# Side-chain swaps in a minibinder against a Thermoplasmata ferredoxin-type protein

An arginine in a cysteine-rich stretch is the landmark of this site on a 4Fe-4S ferredoxin-type domain-containing protein from Thermoplasmata. The site also takes in a partly hydrophobic helix, the loop after it, and a helix near the C-terminus.

Target sequence: MYVKVNADRCSGCRECELVCSTYHFGVSNPKRSGIRIEKRGLTEDIPRVCVHGNGCRYECISACKFDAIKKDDGGIVRIDHEKCVGCGACARACPLNAIWTFEGKAYKCDLCGGEPRCVKVCSQGALEVVR

The starting design, a helical minibinder of 94 residues: GPPSLKERYFEFMLEFLKQIRLMRRDGRNLSYEEVRNVLKKEVGMSEENVQIALDHIYIGTDPEAEERAHYTVEQMKPVAKKLKIYLKRLGLLQ

Every structure and binding outcome here is a computed prediction, with no experimental measurement behind it. Each mutant carries swaps in the binder and is compared with the working design, the best one so far.

## Leu5Pro/His70Asn

Leu5, in binder helix 1, has no lasting contact with the target. His70, in the loop between helices 4 and 5, rests against target Val27 and hydrogen-bonds to target Asn29.

In this mutant, predicted recognition of the target is improved over the starting design, and both swaps are carried forward. Pro5 still has no steady partner. Asn70 hydrogen-bonds to and lies against target Asn29, and adds a main-chain hydrogen bond with target Ser28. That bond is a plausible cause, though this pair alone cannot apportion the credit.

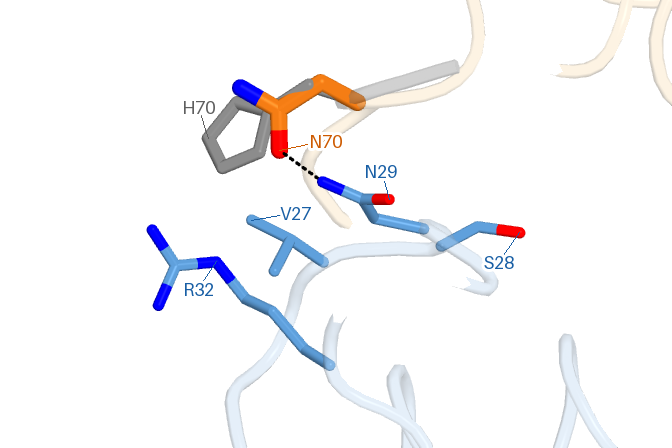
His70Asn beside target Val27, Ser28, Asn29 and Arg32, with the old side chain gray, the new one orange and target residues blue. These views use one predicted model apiece and draw its polar contacts as dashes; the text follows the consensus of the predictions, so the two can differ.

## Leu14Ala

Binder Leu14, in helix 1, only grazes target Val121. The mutant's predicted binding falls far short of the working design's. Ala14 brushes target Cys13 and Glu15, the pose shifts, and contacts with target Tyr23, Lys39 and Arg14 are lost. The leucine's bulk probably helps seat the binder despite touching so little of the target.

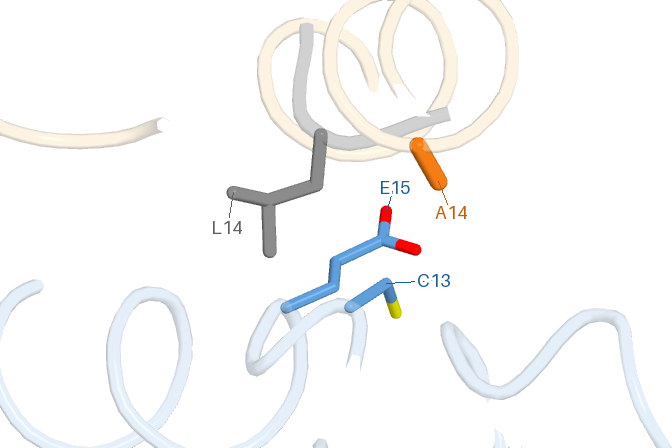
Leu14Ala near target Cys13 and Glu15, with the old binder laid onto the new pose.

## Ile59His

Ile59, in the loop after binder helix 3, makes a backbone hydrogen bond to target Arg14 and nestles among the target's Arg14, Leu18 and Pro30. Basically, Ile59His pushes predicted binding steeply downward. His59 still meets Arg14 and Leu18 but loses Pro30 and the hydrogen bond. A flat, polar ring seems a poor match for the space isoleucine fills.

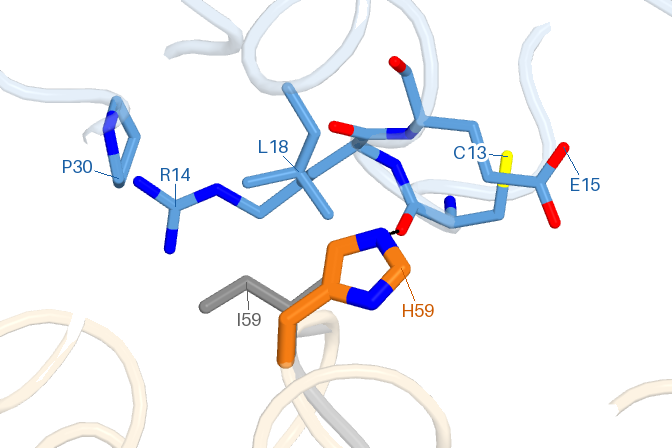
Ile59His among target Arg14, Leu18 and Pro30.

## Ile59Glu

Here the same isoleucine, lying against target Arg14, Leu18 and Pro30, becomes an acid. Predicted recognition is far poorer than in the working design. No reliable pose emerges, so there are no new contacts to read. A carboxylate is presumably costly to bury on this hydrophobic patch, even beside an arginine.

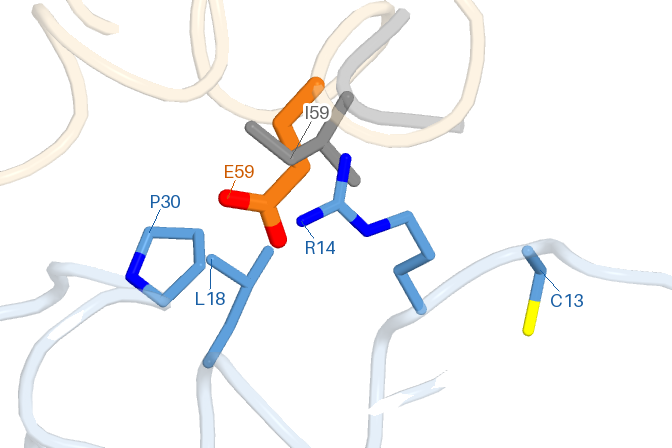
Ile59Glu laid onto the earlier design's pose, near target Arg14, Leu18 and Pro30.

## Val73Pro

Val73, in binder helix 5, sits against target Gly26, and their backbones share a hydrogen bond. In modelled binding, the mutant underperforms the working design. Pro73 only skims Gly26, and the bond is gone. The likely reason is that proline has no amide hydrogen to donate.

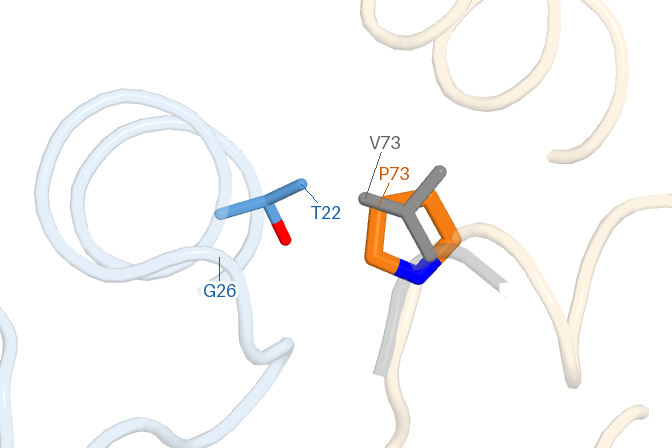
Val73Pro beside target Thr22 and Gly26.

## Ile59Leu

This swap replaces binder Ile59 with its isomer at the patch formed by target Arg14, Leu18 and Pro30. It drives predicted binding sharply down. Leu59 keeps all those partners and the backbone hydrogen bond, while binder Glu66 stops leaning on target Arg14. The contacts hardly explain so large a drop, but isoleucine's β-branched shape may matter to the fit or the loop's conformation.

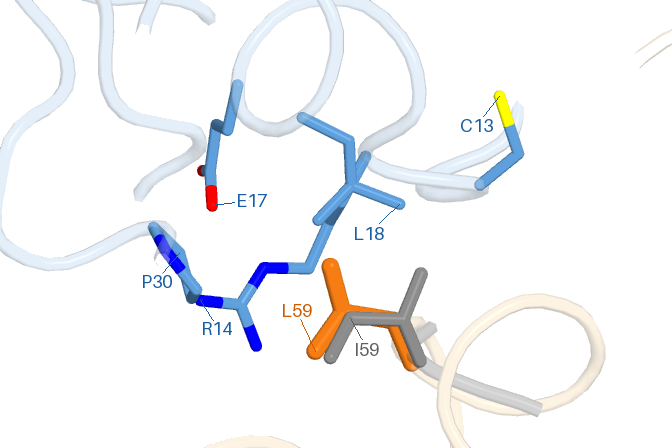
Ile59Leu among target Arg14, Glu17, Leu18 and Pro30.

## Phe10Trp/Glu66Gln

Phe10, in binder helix 1, covers target Leu18, Val19, Thr22 and Ser28. Glu66, in helix 4, lies along target Arg14, forms salt bridges with it and target Arg36, and makes a backbone hydrogen bond to target Lys31.

Predicted recognition is about equal to that of the working design, and neither swap is kept. Trp10 retains only Thr22, and Gln66 only its packing against Arg14. Binder Glu67 picks up a backbone bond to Lys31, while binder Ile59 and Gly60 lose theirs to the target. The thinner contacts do not explain the level result, and one swap could be masking the other.

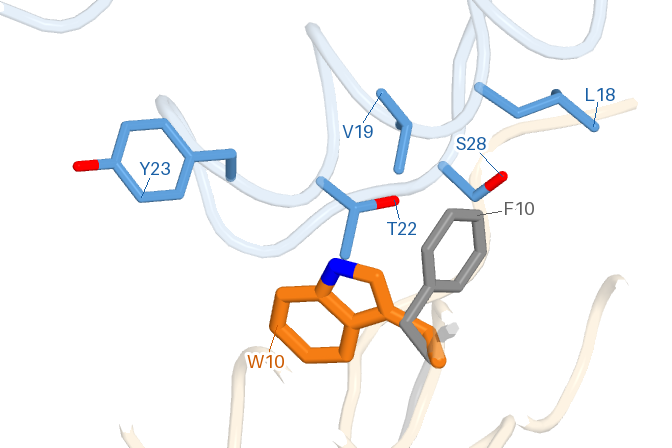
Phe10Trp with target Leu18, Val19, Thr22, Tyr23 and Ser28.

## Gly1His/Asn70Phe

The binder's N-terminal Gly1 makes a backbone hydrogen bond to target Glu115, and its loop residue Asn70 bonds to target Ser28 and Asn29. The mutant's computed binding trails the working design's by a wide margin. His1 has no stable partner, and Phe70 touches Asn29 with neither hydrogen bond. Binder Glu7 also loses its salt bridge to target Arg117. The lost loop bonds are a reasonable suspect, but either swap could contribute.

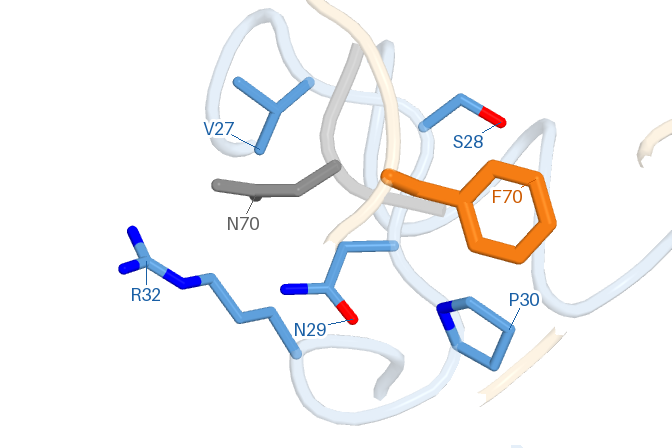
Asn70Phe beside target Val27, Ser28, Asn29, Pro30 and Arg32.

## Glu66Asn/Tyr71Asn

Binder Glu66 engages target Arg14, Arg36 and Lys31, while Tyr71, in the following loop, pairs its backbone with that of target Ser28. Together, these swaps push predicted binding far downward. The binder can no longer be placed with confidence. A shorter, neutral residue at 66 or the loss of the ring at 71 might unsettle this region, but the effects cannot be separated.

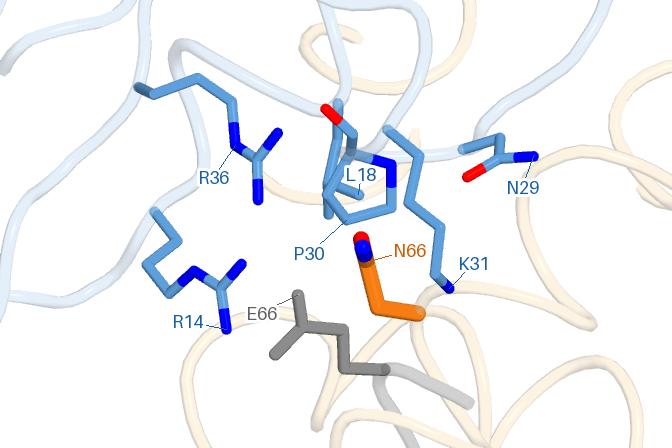
Glu66Asn laid onto the earlier design's pose, near target Arg14, Lys31 and Arg36.

## Ala69Arg

Binder loop residue Ala69 lightly touches target Ser28, Asn29 and Pro30. With arginine there, predicted recognition is much poorer than in the working design. Arg69 reaches target Leu18 and Pro30, but the backbone bonds from binder Asn70 to target Ser28 and binder Glu66 to target Lys31 disappear. Accommodating a long, charged side chain probably distorts the loop.

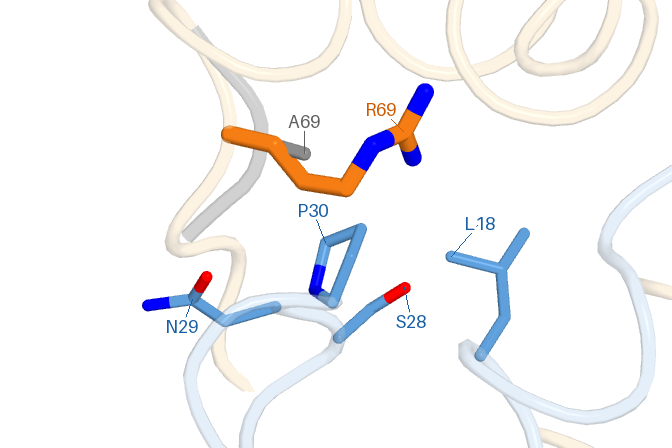
Ala69Arg with target Leu18, Ser28, Asn29 and Pro30.

## Glu7Lys

Glu7, in binder helix 1, rests on target Tyr23 and forms a salt bridge with target Arg117. The mutant's predicted binding parallels the working design's, and Glu7 stays. Lys7 still lies on Tyr23 and hydrogen-bonds to its backbone, while binder Glu11 takes over the bridge to Arg117. The charge at position 7 appears to matter little.

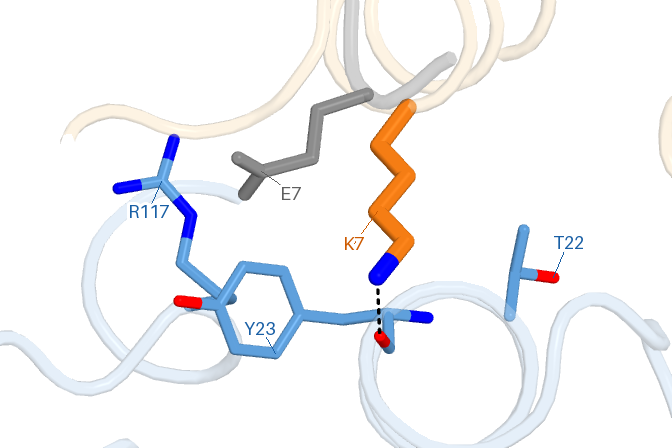
Glu7Lys near target Thr22, Tyr23 and Arg117.

## Tyr9Arg

Tyr9, in binder helix 1, makes no persistent contact with the target. Basically, Tyr9Arg pushes predicted binding upward, and it joins the working design. Arg9 has no steady partner in this model either, so direct contacts leave the gain unexplained.

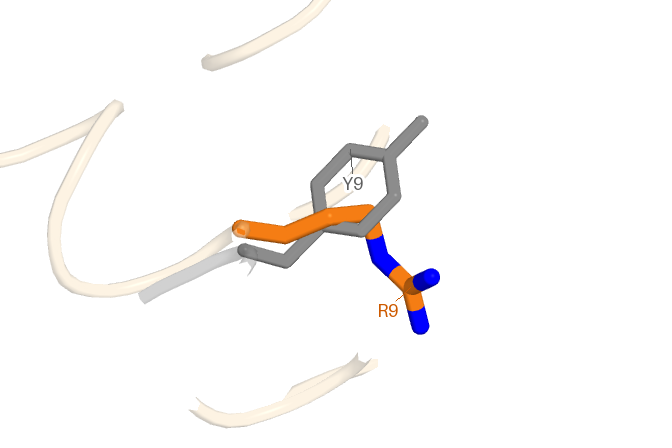
Tyr9Arg, with no target residue close enough to be drawn.

## His56Phe

His56, in binder helix 3, lies against target Leu18 and Ser28 and hydrogen-bonds to the serine. In the His56Phe mutant, modelled recognition is far poorer than in the working design. Phe56 preserves the packing but cannot make the hydrogen bond, which suggests that the histidine's polar ring nitrogens are what count.

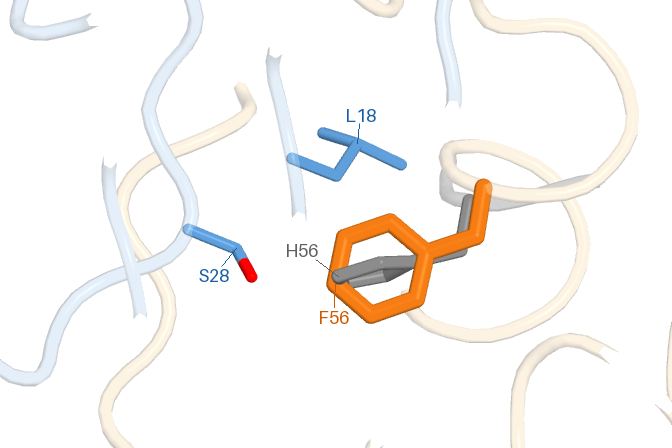
His56Phe against target Leu18 and Ser28.

## Asn70His

Binder Asn70, bonded to target Asn29 and the backbone of target Ser28, reverts to its starting identity. The mutant is predicted to underperform the working design. His70 keeps a hydrogen bond to Asn29 and returns to target Val27, but loses the main-chain bond with Ser28. This isolates position 70 and supports the idea that asparagine helps the two backbones pair.

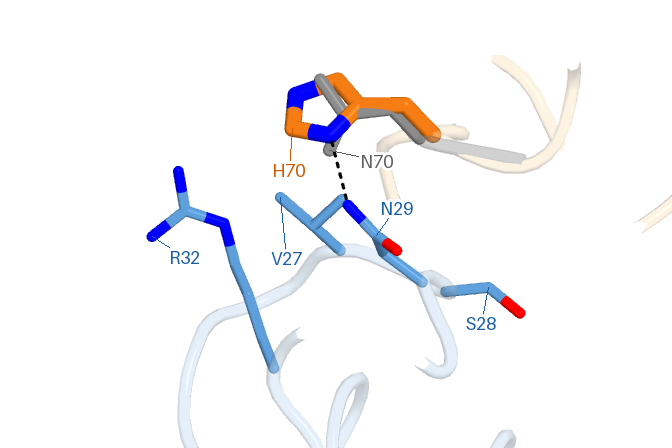
Asn70His beside target Val27, Ser28, Asn29 and Arg32.

## Ala69Val

Binder Ala69, in glancing contact with target Ser28, Asn29 and Pro30, gains two methyl groups. The swap lifts predicted binding a long way and enters the working design. Val69 settles against Ser28 and Pro30, apparently filling a space that alanine leaves open and arginine overruns.

Contacts along binder helix 1 change too, and may contribute. Lys6 meets target Tyr23 and Arg9 engages target Thr22, while Phe10 leaves target Leu18 and Glu7 leaves target Tyr23.

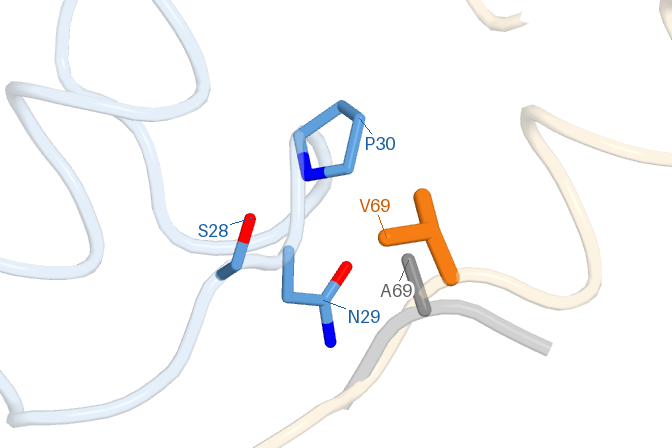
Ala69Val with target Ser28, Asn29 and Pro30.

## Tyr71Phe

Binder loop residue Tyr71 holds target Ser28 through a main-chain hydrogen bond. With phenylalanine there, predicted recognition roughly equals that of the working design, which keeps its tyrosine. Phe71 makes the same bond, although binder Glu67 loses one to target Lys31. The hydroxyl looks dispensable.

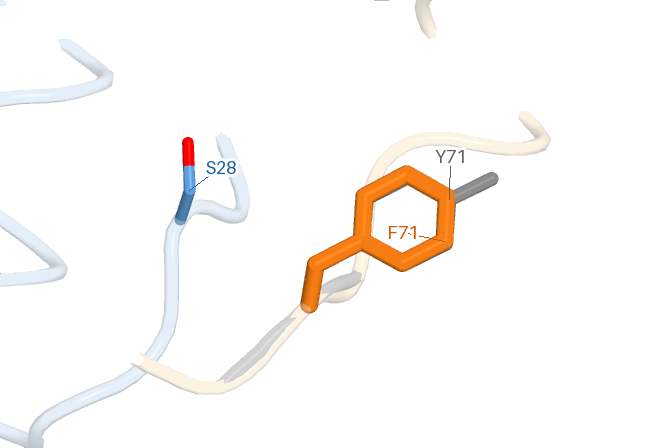
Tyr71Phe beside target Ser28.

## Arg21Lys

Arg21, in binder helix 1, lies against target Glu15 in a salt bridge and hydrogen-bonds to the backbone of target Val121. The mutant's expected binding parallels the working design's, and the swap is not kept. Lys21 gives up Val121 but maintains the Glu15 contacts, so a positive charge may be enough here.

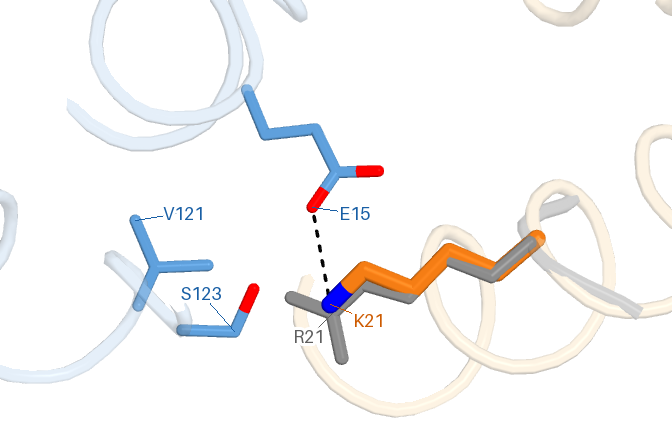
Arg21Lys near target Glu15, Val121 and Ser123.

## Glu7Gly

This swap removes the side chain of binder Glu7, which bridges to target Arg117. It moves predicted binding essentially nowhere, and the working design stands. Gly7 merely brushes target Tyr23. As with lysine here, the result suggests that this salt bridge adds little, perhaps because water competes for both charges.

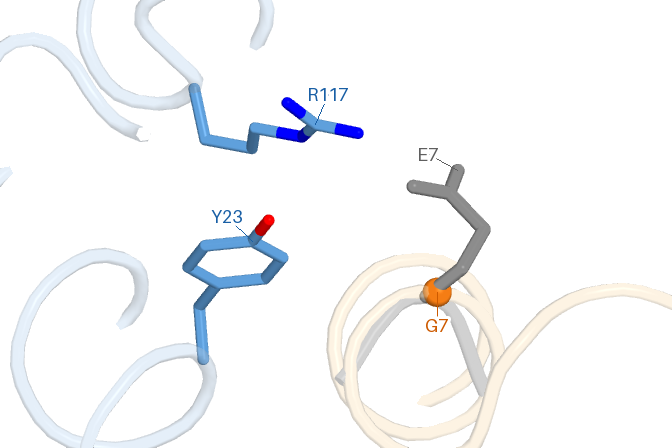
Glu7Gly near target Tyr23 and Arg117.

## The final design: Leu5Pro/Tyr9Arg/Ala69Val/His70Asn

The best design overall carries these four swaps. It is predicted to bind far better than the start, with a confidently modelled interface.

Final sequence: GPPSPKERRFEFMLEFLKQIRLMRRDGRNLSYEEVRNVLKKEVGMSEENVQIALDHIYIGTDPEAEERVNYTVEQMKPVAKKLKIYLKRLGLLQ

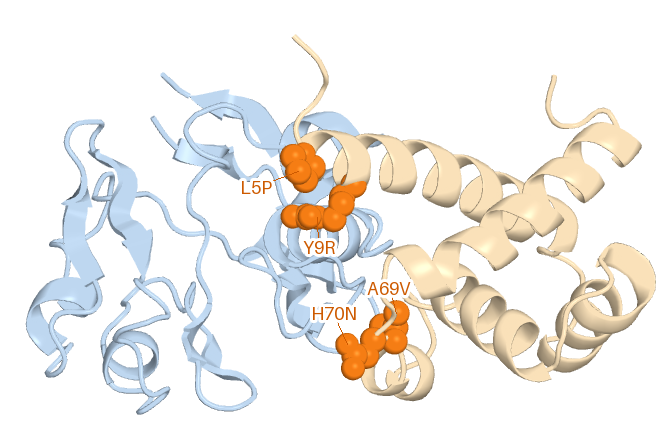
The whole final complex, with the target pale blue, the binder pale orange and the side chains that differ from the start as orange spheres.

## What this target wants from a binder

The predictions favor a binder that follows the target's Gly26 to Lys31 loop closely, pairing backbones through binder positions 70, 71 and 73. That means asparagine at 70 and valine over proline at 73, while either tyrosine or phenylalanine serves at 71. They also favor a compact valine at 69 against target Ser28 and Pro30, a hydrogen-bonding histidine at 56, and specifically isoleucine at 59 beside target Arg14 and Leu18.

On binder helix 1, they favor leucine's bulk at 14 and arginine at 9, which in the final model bonds to the backbones of target Thr22 and Tyr23. Arginine or lysine at 21 suits target Glu15, and position 7 is permissive. Binder Phe10 and Glu66 sit in the interface, but their individual worth is unresolved.

The swaps to avoid, on these predictions, are those that break the backbone pairing, put a long charged residue at 69, remove the hydrogen bond at 56, shrink Leu14, or reshape Ile59, even to leucine.